Mutating an antibody Fv against a bacterial acyltransferase

A tryptophan, with its broad indole ring, is the most distinctive residue of this site on a bacterial acyltransferase. The binder is an antibody Fv. All complexes here are modelled, and every binding outcome is a prediction drawn from them, not a measurement.

Target sequence: MPYRNAPISIEDGAWIGAKTTVCPGVTVHRNAILTVGSVATKDMEENGIYQGNPAVKIRERIIKGIQ

Starting binder: VH: EVQLVESGGGVVQPGGSLRLSCVASGFTLSDYNSNWVRQAPGKGLEWVAFVLSKTNSKYYAESVRGRFTISRDDSKNTVFLQMDSLRPEDTAIYYCAKNGVDPETGDILLYFEHWGQGTLVTVSS VL: QSALTQPASVSGSPGQSITISCTGTTSDIGFLDFVSWYQQHPGKAPKAIIFDADKRPSGISNRFSGSKFGNTASLTISGLQAEDEADYYCAAWDIDTTTLFGGGTKVTVL

Modelled complex:
Amino acid sequence: MPYRNAPISIEDGAWIGAKTTVCPGVTVHRNAILTVGSVATKDMEENGIYQGNPAVKIRERIIKGIQ
Amino acid sequence: EVQLVESGGGVVQPGGSLRLSCVASGFTLSDYNSNWVRQAPGKGLEWVAFVLSKTNSKYYAESVRGRFTISRDDSKNTVFLQMDSLRPEDTAIYYCAKNGVDPETGDILLYFEHWGQGTLVTVSS
Amino acid sequence: QSALTQPASVSGSPGQSITISCTGTTSDIGFLDFVSWYQQHPGKAPKAIIFDADKRPSGISNRFSGSKFGNTASLTISGLQAEDEADYYCAAWDIDTTTLFGGGTKVTVL
Repeated sequence: MPYRNAPISIEDGAWIGAKTTVCPGVTVHRNAILTVGSVATKDMEENGIYQGNPAVKIRERIIKGIQ
Repeated sequence: EVQLVESGGGVVQPGGSLRLSCVASGFTLSDYNSNWVRQAPGKGLEWVAFVLSKTNSKYYAESVRGRFTISRDDSKNTVFLQMDSLRPEDTAIYYCAKNGVDPETGDILLYFEHWGQGTLVTVSS
Repeated sequence: QSALTQPASVSGSPGQSITISCTGTTSDIGFLDFVSWYQQHPGKAPKAIIFDADKRPSGISNRFSGSKFGNTASLTISGLQAEDEADYYCAAWDIDTTTLFGGGTKVTVL
């Protein structure tokens, strides 16, 4: 597999679960969650919960507070 | 009317195989995550496997990984559990269960909204 | 063993309130609100009574309420009735391992 030299960015509050893969060039935005065994191939939206291979948003987190 | 009906349980010797079926009615199975949950006699509930509807990604409990295979036939609105290399500790009632979905947002609700009545698998010599 | 800890049994008199605890870890109960509770009568399939820590599915009595604080979720049954006598299981999505169940709590109505 050819090496890709693209940055991975993981923002504050994000949780990268066990046995996951974050591909080169992907940004995991604030408070996003990649659940166990999932493969992130595209940017993960703020507060999104992502699952699967390829990972897709299955739900948004409920962040405590008034917005 | 939402229903899930499991079948295919029975008595099998250790090392044997069984294939469980769960036929859904009243909803389209491929729109939801399908789960298998088991309960050994006199014991609690144990999640076994699920298939994620959006990507057909499959997940297994460590106790069954490599021995069980979950699959889905959308044309028959049916989810299956192929169980190979069965062990006595696999003896349980096997339930088919589906997730909830928020009707306004389409969000996957991470709980088992509907359950079948179960099918008994007994693994004994 | 189960990853979520519940008491083995809880009892109460008709009309009273009881609370069942479910203790886990940061990756399951502590970090997210994806806790659910299931009621199971003998010989029957489980039935969901609480999801997202504190919400009730359609058709579930408001005598059932849920909450969580830290790594502990709680199910409260108010106005206890004879038909509430059953086994109760908590479940949680764990970010690192998938769905976990508690060991179950037998509720007895005296």

Binder residues are labelled heavy or light and numbered sequentially along each chain, not by an antibody scheme. Unlabelled residues belong to the target. Each round mutates the running best, initially the starting binder.

1. In complex with the target, heavy Leu52Thr with light Leu32Trp is predicted to be affinity-neutral and is not kept. Heavy Leu52 in CDR-H2 rests on Gln51, and light Leu32 in CDR-L1 on Ile33 and Arg61. The variant cannot be placed reliably, so its contacts are unknown.

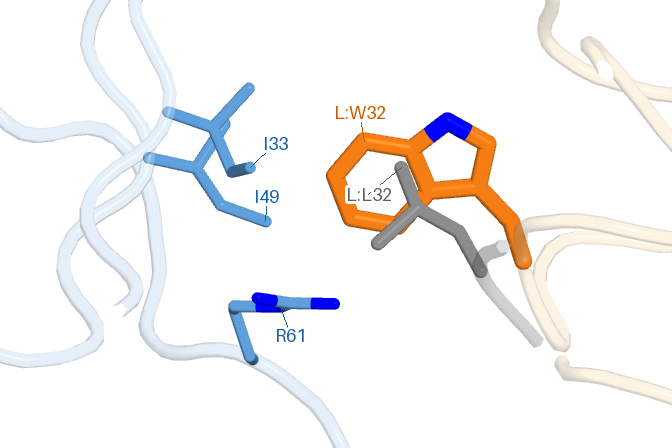
Light Leu32Trp near Ile33, Ile49 and Arg61, with the old side chain gray, the new one orange and target residues blue. Here and below, any dashes link polar atoms that lie close in one sampled model; the description keeps to bonds found in a majority of the models.

2. Heavy Pro103Asp with light Asp96Ile is predicted to perform on par with the running best and is set aside. Heavy Pro103 in CDR-H3 has no stable contact, while light Asp96 in CDR-L3 hydrogen-bonds to Trp15 and the Ala18 backbone. An isoleucine side chain can do neither, but the uncertain model leaves the tie unexplained.

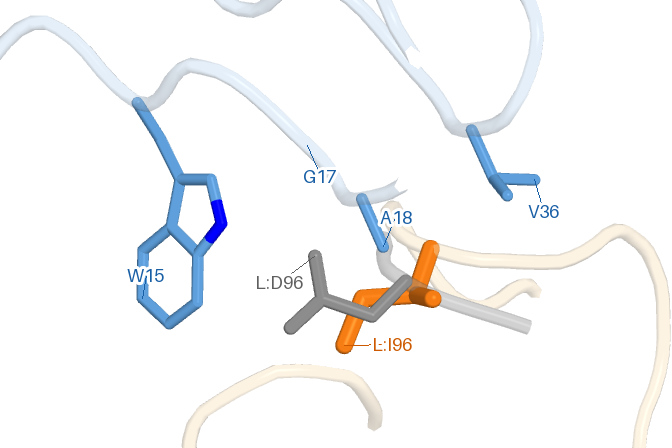
Light Asp96Ile overlaid on the earlier pose, near Trp15, Gly17, Ala18 and Val36.

3. The prediction for heavy Leu109Glu with light Phe34Tyr is essentially unchanged binding, so neither is kept. Heavy Leu109 only grazes Arg59, while light Phe34 lies against Ile49 and Arg59. Glutamate could pair with the arginine, but no dependable pose shows this.

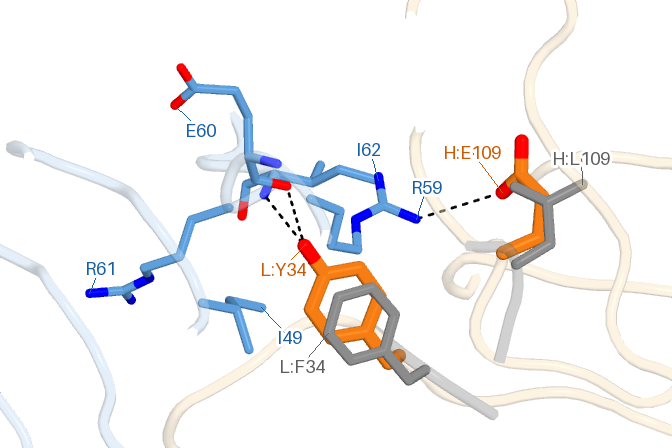
Light Phe34Tyr and heavy Leu109Glu near Ile49, Arg59 and Arg61.

4. Heavy Ser57Tyr with light Asp96Gln gives about the same predicted affinity, and the running best stands. Heavy Tyr57 trades serine's hydrogen bond to the Asn53 backbone for one to the Gly37 backbone, and covers Gly52 and Asn53. Light Gln96 loses aspartate's hydrogen bonds, and heavy Tyr59 shifts from Gln51 and Gly52 to Val36. Gains and losses may cancel.

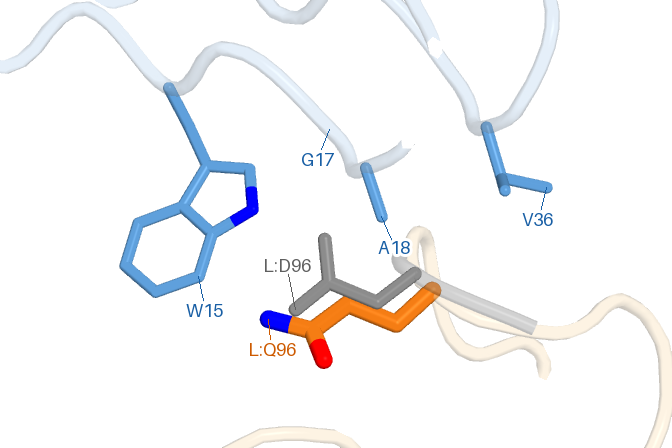
Light Asp96Gln near Trp15, Gly17, Ala18 and Val36.

5. One would expect heavy Leu110Phe with light Phe34Tyr to bind more tightly, and this becomes the running best. Heavy Leu110 in CDR-H3 scarcely reaches Ile58 and Arg59, whereas phenylalanine packs against both and Ile49. Light Tyr34 keeps its predecessor's partners, and heavy Asp107 gains a hydrogen bond to the Glu60 backbone. The larger heavy-chain ring plausibly fills a nonpolar gap, though neither mutation is tested alone.

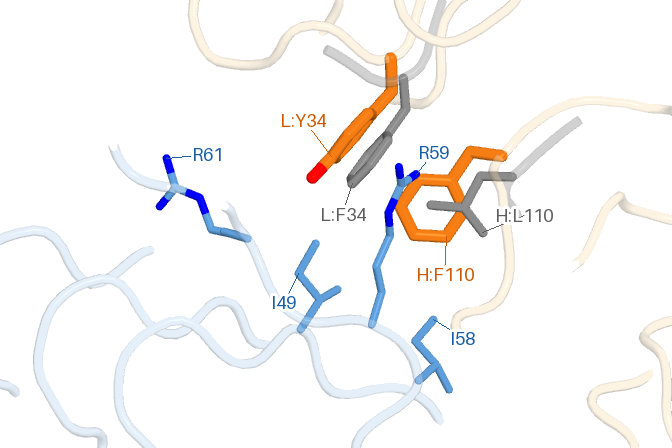
Light Phe34Tyr and heavy Leu110Phe near Ile49, Ile58 and Arg59.

6. Light Asp52Gln with light Thr97Phe is predicted to reduce affinity greatly and is discarded. Light Asp52 in CDR-L2 forms a salt bridge with Arg59, which neutral glutamine cannot. Light Thr97 only brushes Val36. Lost charge or added bulk could be responsible, but the new pose is unresolved.

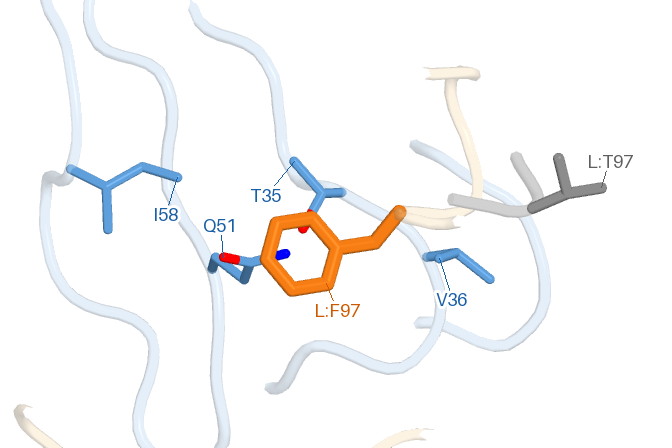
Light Thr97Phe overlaid on the earlier pose, near Thr35, Val36 and Gln51.

7. Light Asp52Phe with light Asp96Val is predicted to perform far worse than the running best and is dropped. No reliable pose emerges, but these side chains can neither pair with Arg59 nor hydrogen-bond to the Ala18 backbone. Since light position 96 tolerates isoleucine in round 2, suspicion falls on the salt bridge.

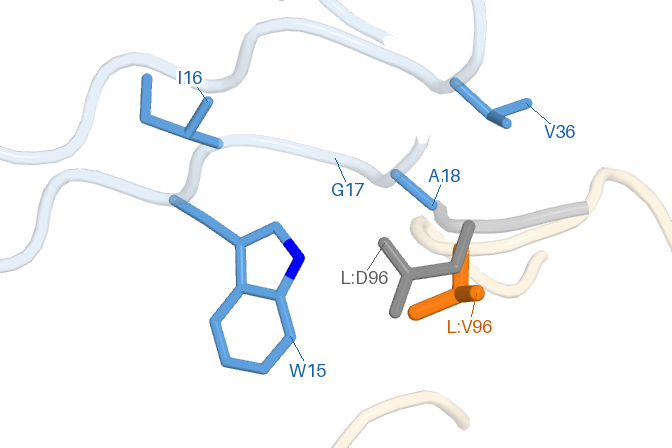
Light Asp96Val near Trp15, Gly17, Ala18 and Val36.

8. The prediction for heavy Ser57Val with heavy Asp107Gly is reduced binding, so neither is kept. Valine lacks the hydroxyl that serine offers the Asn53 backbone. Glycine removes the side chain lying against Arg59 and may loosen CDR-H3. With the pose uncertain, either could matter.

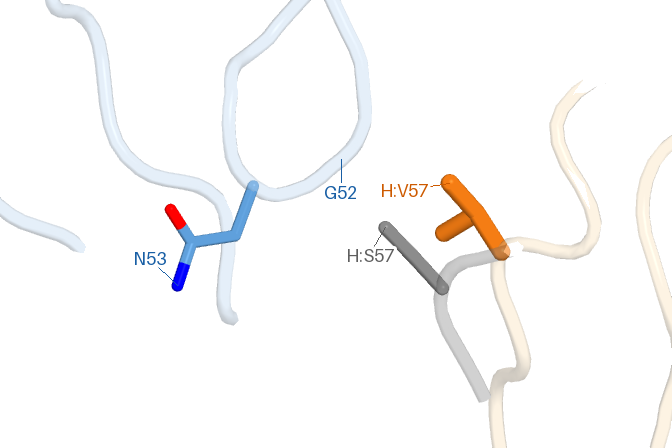
Heavy Ser57Val near Gly52 and Asn53.

9. Light Phe31Val with light Asp96Asn gives a predicted affinity gain and becomes the running best. Light Val31 retains phenylalanine's contact with Trp15 but leaves Arg61, and light Asn96 preserves the bond to the Ala18 backbone. Light Leu32 moves from Ile33 to Trp15 and light Ile95 reaches Gly17, although heavy Glu62 loses its salt bridge with Lys19. The light loops may fit better around the tryptophan.

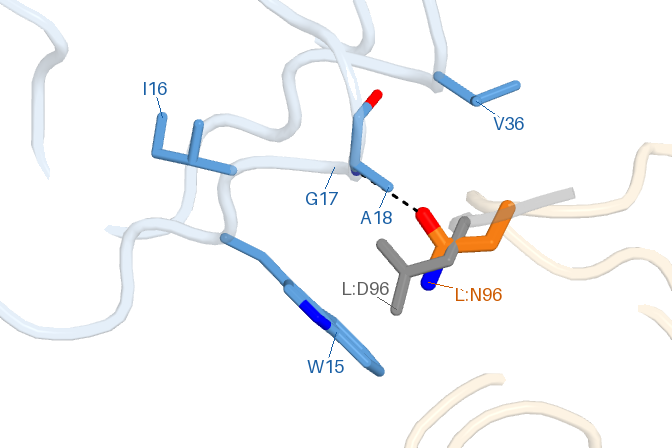
Light Asp96Asn near Trp15, Gly17, Ala18 and Val36.

10. One would expect heavy Tyr59Gly with light Tyr34Arg to bind much more weakly, and both are dropped. Glycine removes a ring touching Val36 and Gln51, along with a hydrogen bond to the Gly52 backbone. Arginine replaces another ring and may repel Arg59. No trustworthy pose tests these explanations.

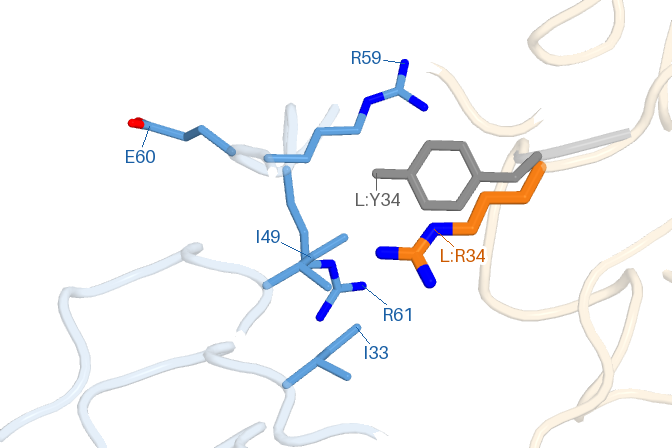
Light Tyr34Arg overlaid on the earlier pose, near Ile49, Arg59 and Arg61.

11. Heavy Leu109Thr with light Tyr34Phe is predicted to be affinity-reducing and is discarded. Both positions keep their contacts, but heavy Phe110 leaves Ile49 and Arg59, and heavy Asp107 loses its bond to Glu60. A displaced CDR-H3 may outweigh gains elsewhere, including the restored Lys19 salt bridge.

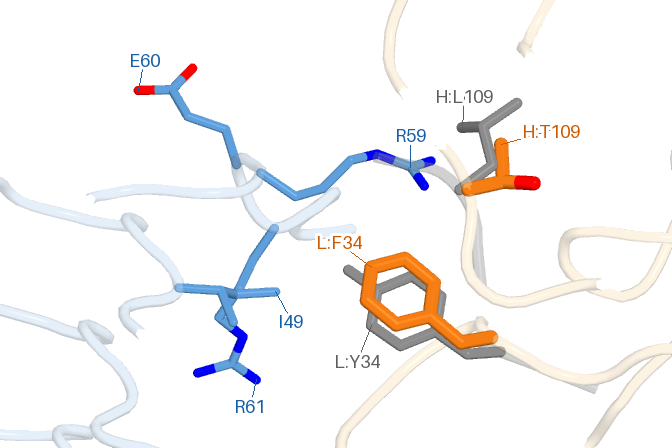
Light Tyr34Phe and heavy Leu109Thr near Ile49, Arg59 and Glu60.

12. Heavy Phe110Ile with light Ser27Ile is predicted to fall far below the running best, which stands. Light Ser27 in CDR-L1 touches Trp15, where isoleucine might be crowded. At heavy position 110, isoleucine, like the original leucine, may be too small to span Ile49, Ile58 and Arg59. The model is too uncertain to decide.

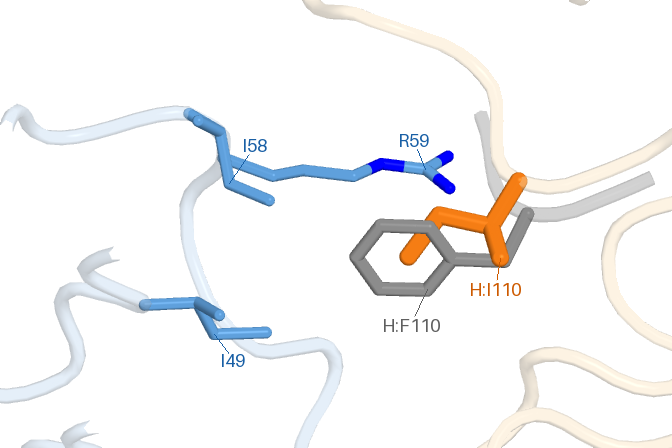
Heavy Phe110Ile near Ile49, Ile58 and Arg59.

13. The prediction for heavy Thr55Pro with light Asp33Pro is weaker binding, so neither is kept. Heavy Pro55 adds Gly52 and Pro54 to threonine's contact with Val56. Light Pro33 touches Ile62 but gives up aspartate's salt bridge with Lys64. The extra packing may not repay the lost charge or the constraints proline places on both loops.

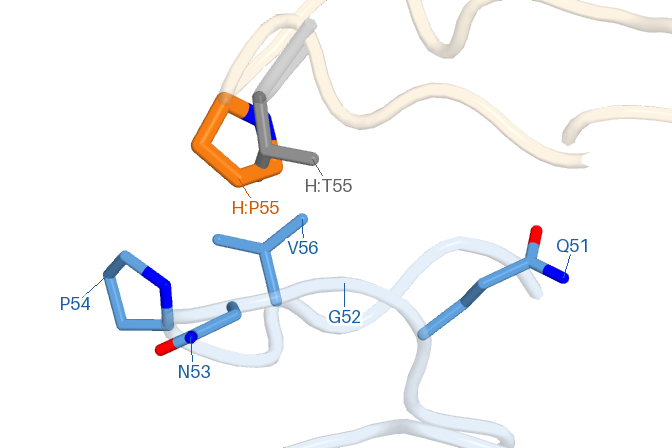
Heavy Thr55Pro near Gly52, Pro54 and Val56.

14. Heavy Ile108Val with light Thr98Leu gives a predicted affinity gain and becomes the running best. Heavy Val108 preserves both the packing and the backbone-to-backbone hydrogen bond with Ile58. Light Leu98 in CDR-L3 reaches Val36, where threonine has no lasting contact, and heavy Tyr59 gains a hydrogen bond to Ser38. The added hydrophobic contact is a plausible contributor.

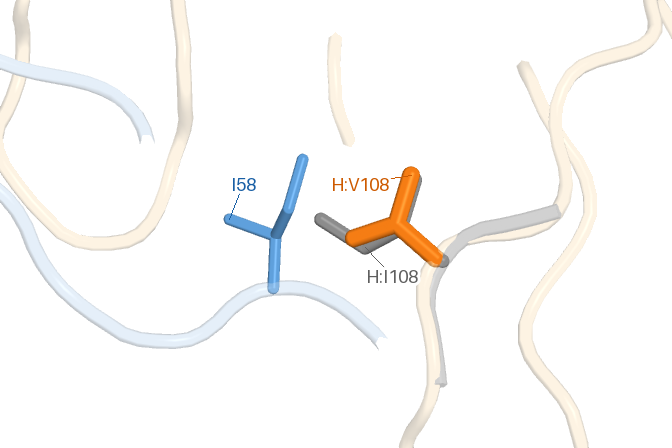
Heavy Ile108Val beside Ile58.

15. One would expect heavy Tyr59Asn with light Asp33Trp to bind more weakly, and both are dropped. Heavy Asn59 merely skims Val36, losing tyrosine's packing on Gln51 and its bonds to Ser38 and Gly52. Light Trp33 lies against Ile62 and Lys64 without the salt bridge. As in round 13, new contact with Ile62 apparently fails to compensate.

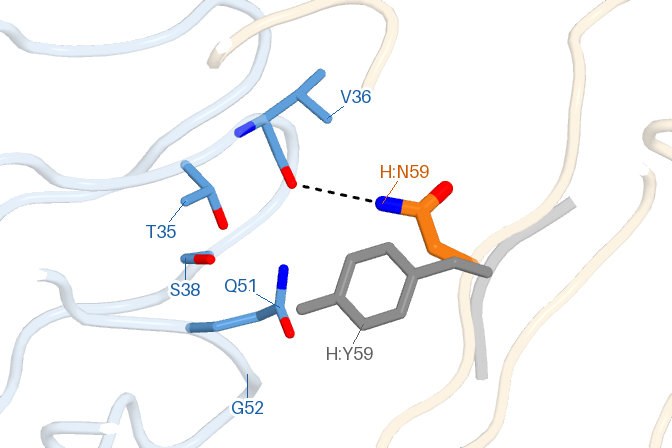
Heavy Tyr59Asn near Val36, Ser38, Gln51 and Gly52.

16. Heavy Ser57Ile with heavy Asp107Glu is predicted to reduce affinity greatly and is discarded. Heavy Ile57 touches Gly52 but loses the Asn53 hydrogen bond, and neighbouring heavy Lys54 leaves Val56 and Lys57. Heavy Glu107 keeps aspartate's contacts but brings its negative charge close to Glu60. Repulsion and a disturbed CDR-H2 may both contribute.

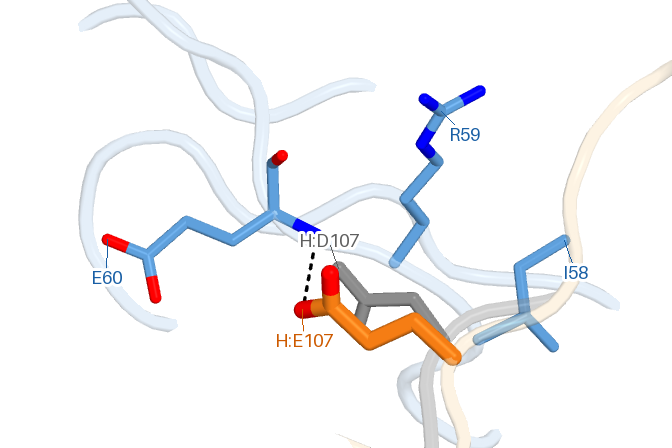
Heavy Asp107Glu near Ile58, Arg59 and Glu60.

17. Heavy Thr55Gly with heavy Tyr59Phe is predicted to outperform the running best and replaces it. Heavy Gly55 loses the Val56 contact, as does heavy Lys54. Heavy Phe59 stays on Gln51 but lacks tyrosine's hydrogen bonds. These losses do not explain the gain, though they suggest that the ring matters more than its hydroxyl.

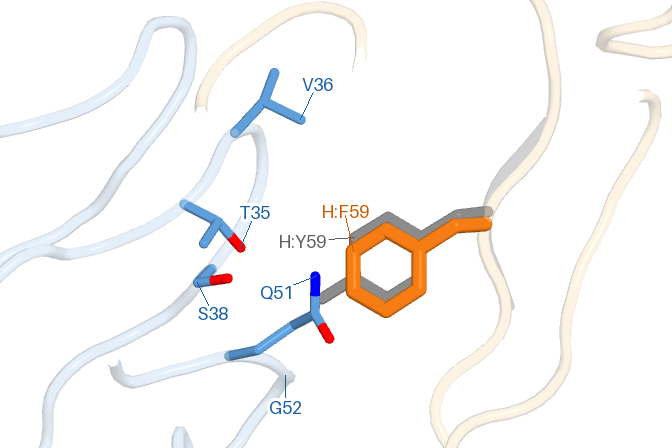
Heavy Tyr59Phe near Val36, Ser38, Gln51 and Gly52.

18. The prediction for heavy Val108Tyr with light Leu32Ser is reduced binding, so neither is kept. Heavy Tyr108 holds Ile58 as valine does, finding no new partner for its ring. Light Ser32 loses leucine's contact with Trp15, and this loss of hydrophobic cover is the more visible possible cause.

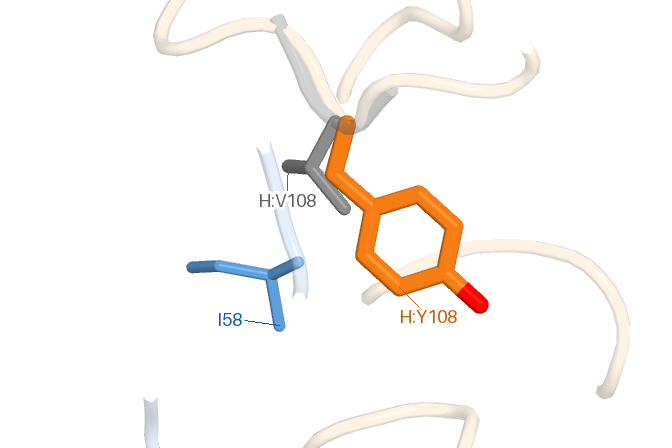
Heavy Val108Tyr beside Ile58.

The best design comes from round 17. It carries heavy Thr55Gly, Tyr59Phe, Ile108Val and Leu110Phe, and light Phe31Val, Phe34Tyr, Asp96Asn and Thr98Leu. It is predicted to bind far better than the starting binder, with a confidently modelled interface.

Final binder: VH: EVQLVESGGGVVQPGGSLRLSCVASGFTLSDYNSNWVRQAPGKGLEWVAFVLSKGNSKFYAESVRGRFTISRDDSKNTVFLQMDSLRPEDTAIYYCAKNGVDPETGDVLFYFEHWGQGTLVTVSS VL: QSALTQPASVSGSPGQSITISCTGTTSDIGVLDYVSWYQQHPGKAPKAIIFDADKRPSGISNRFSGSKFGNTASLTISGLQAEDEADYYCAAWDINTLTLFGGGTKVTVL

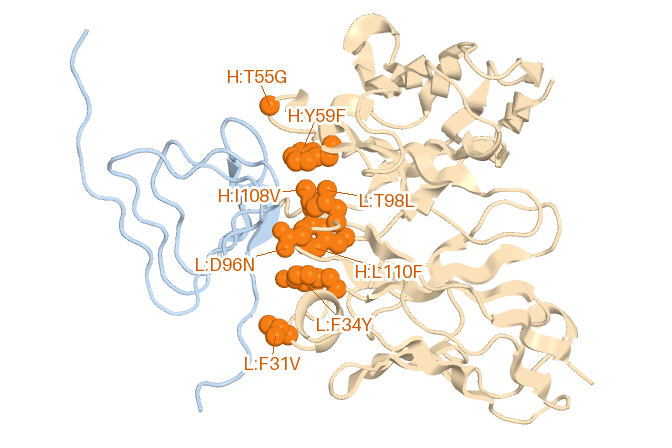
The final complex, with the target pale blue, the binder pale orange and side chains that differ from the start as orange spheres.

Because the mutations come in pairs, preferences at single positions remain inferences. The predictions favor aromatic rings at heavy 110 and light 34 over Ile49 and Arg59, with light Asp52 supplying the arginine's counter-charge. Around Trp15 they favor light Ser27 and aliphatic side chains at light 31, 32 and 95, with light Leu98 against Val36. Over Gln51 they favor a ring at heavy 59, with or without a hydroxyl.

The favored design also bonds to the target's backbone: heavy Ser57 to Asn53, heavy Asp107 to Glu60, light Asn96 to Ala18, and the main chains of heavy Val108 and light Ile95 to Ile58 and Val36. The predictions argue against shrinking the rings at heavy 59 and 110, neutralising light Asp52, placing valine or isoleucine at heavy 57, and bringing like charges close to Arg59 or Glu60. They also favor retaining light Asp33, although its salt bridge with Lys64 is not among the final contacts.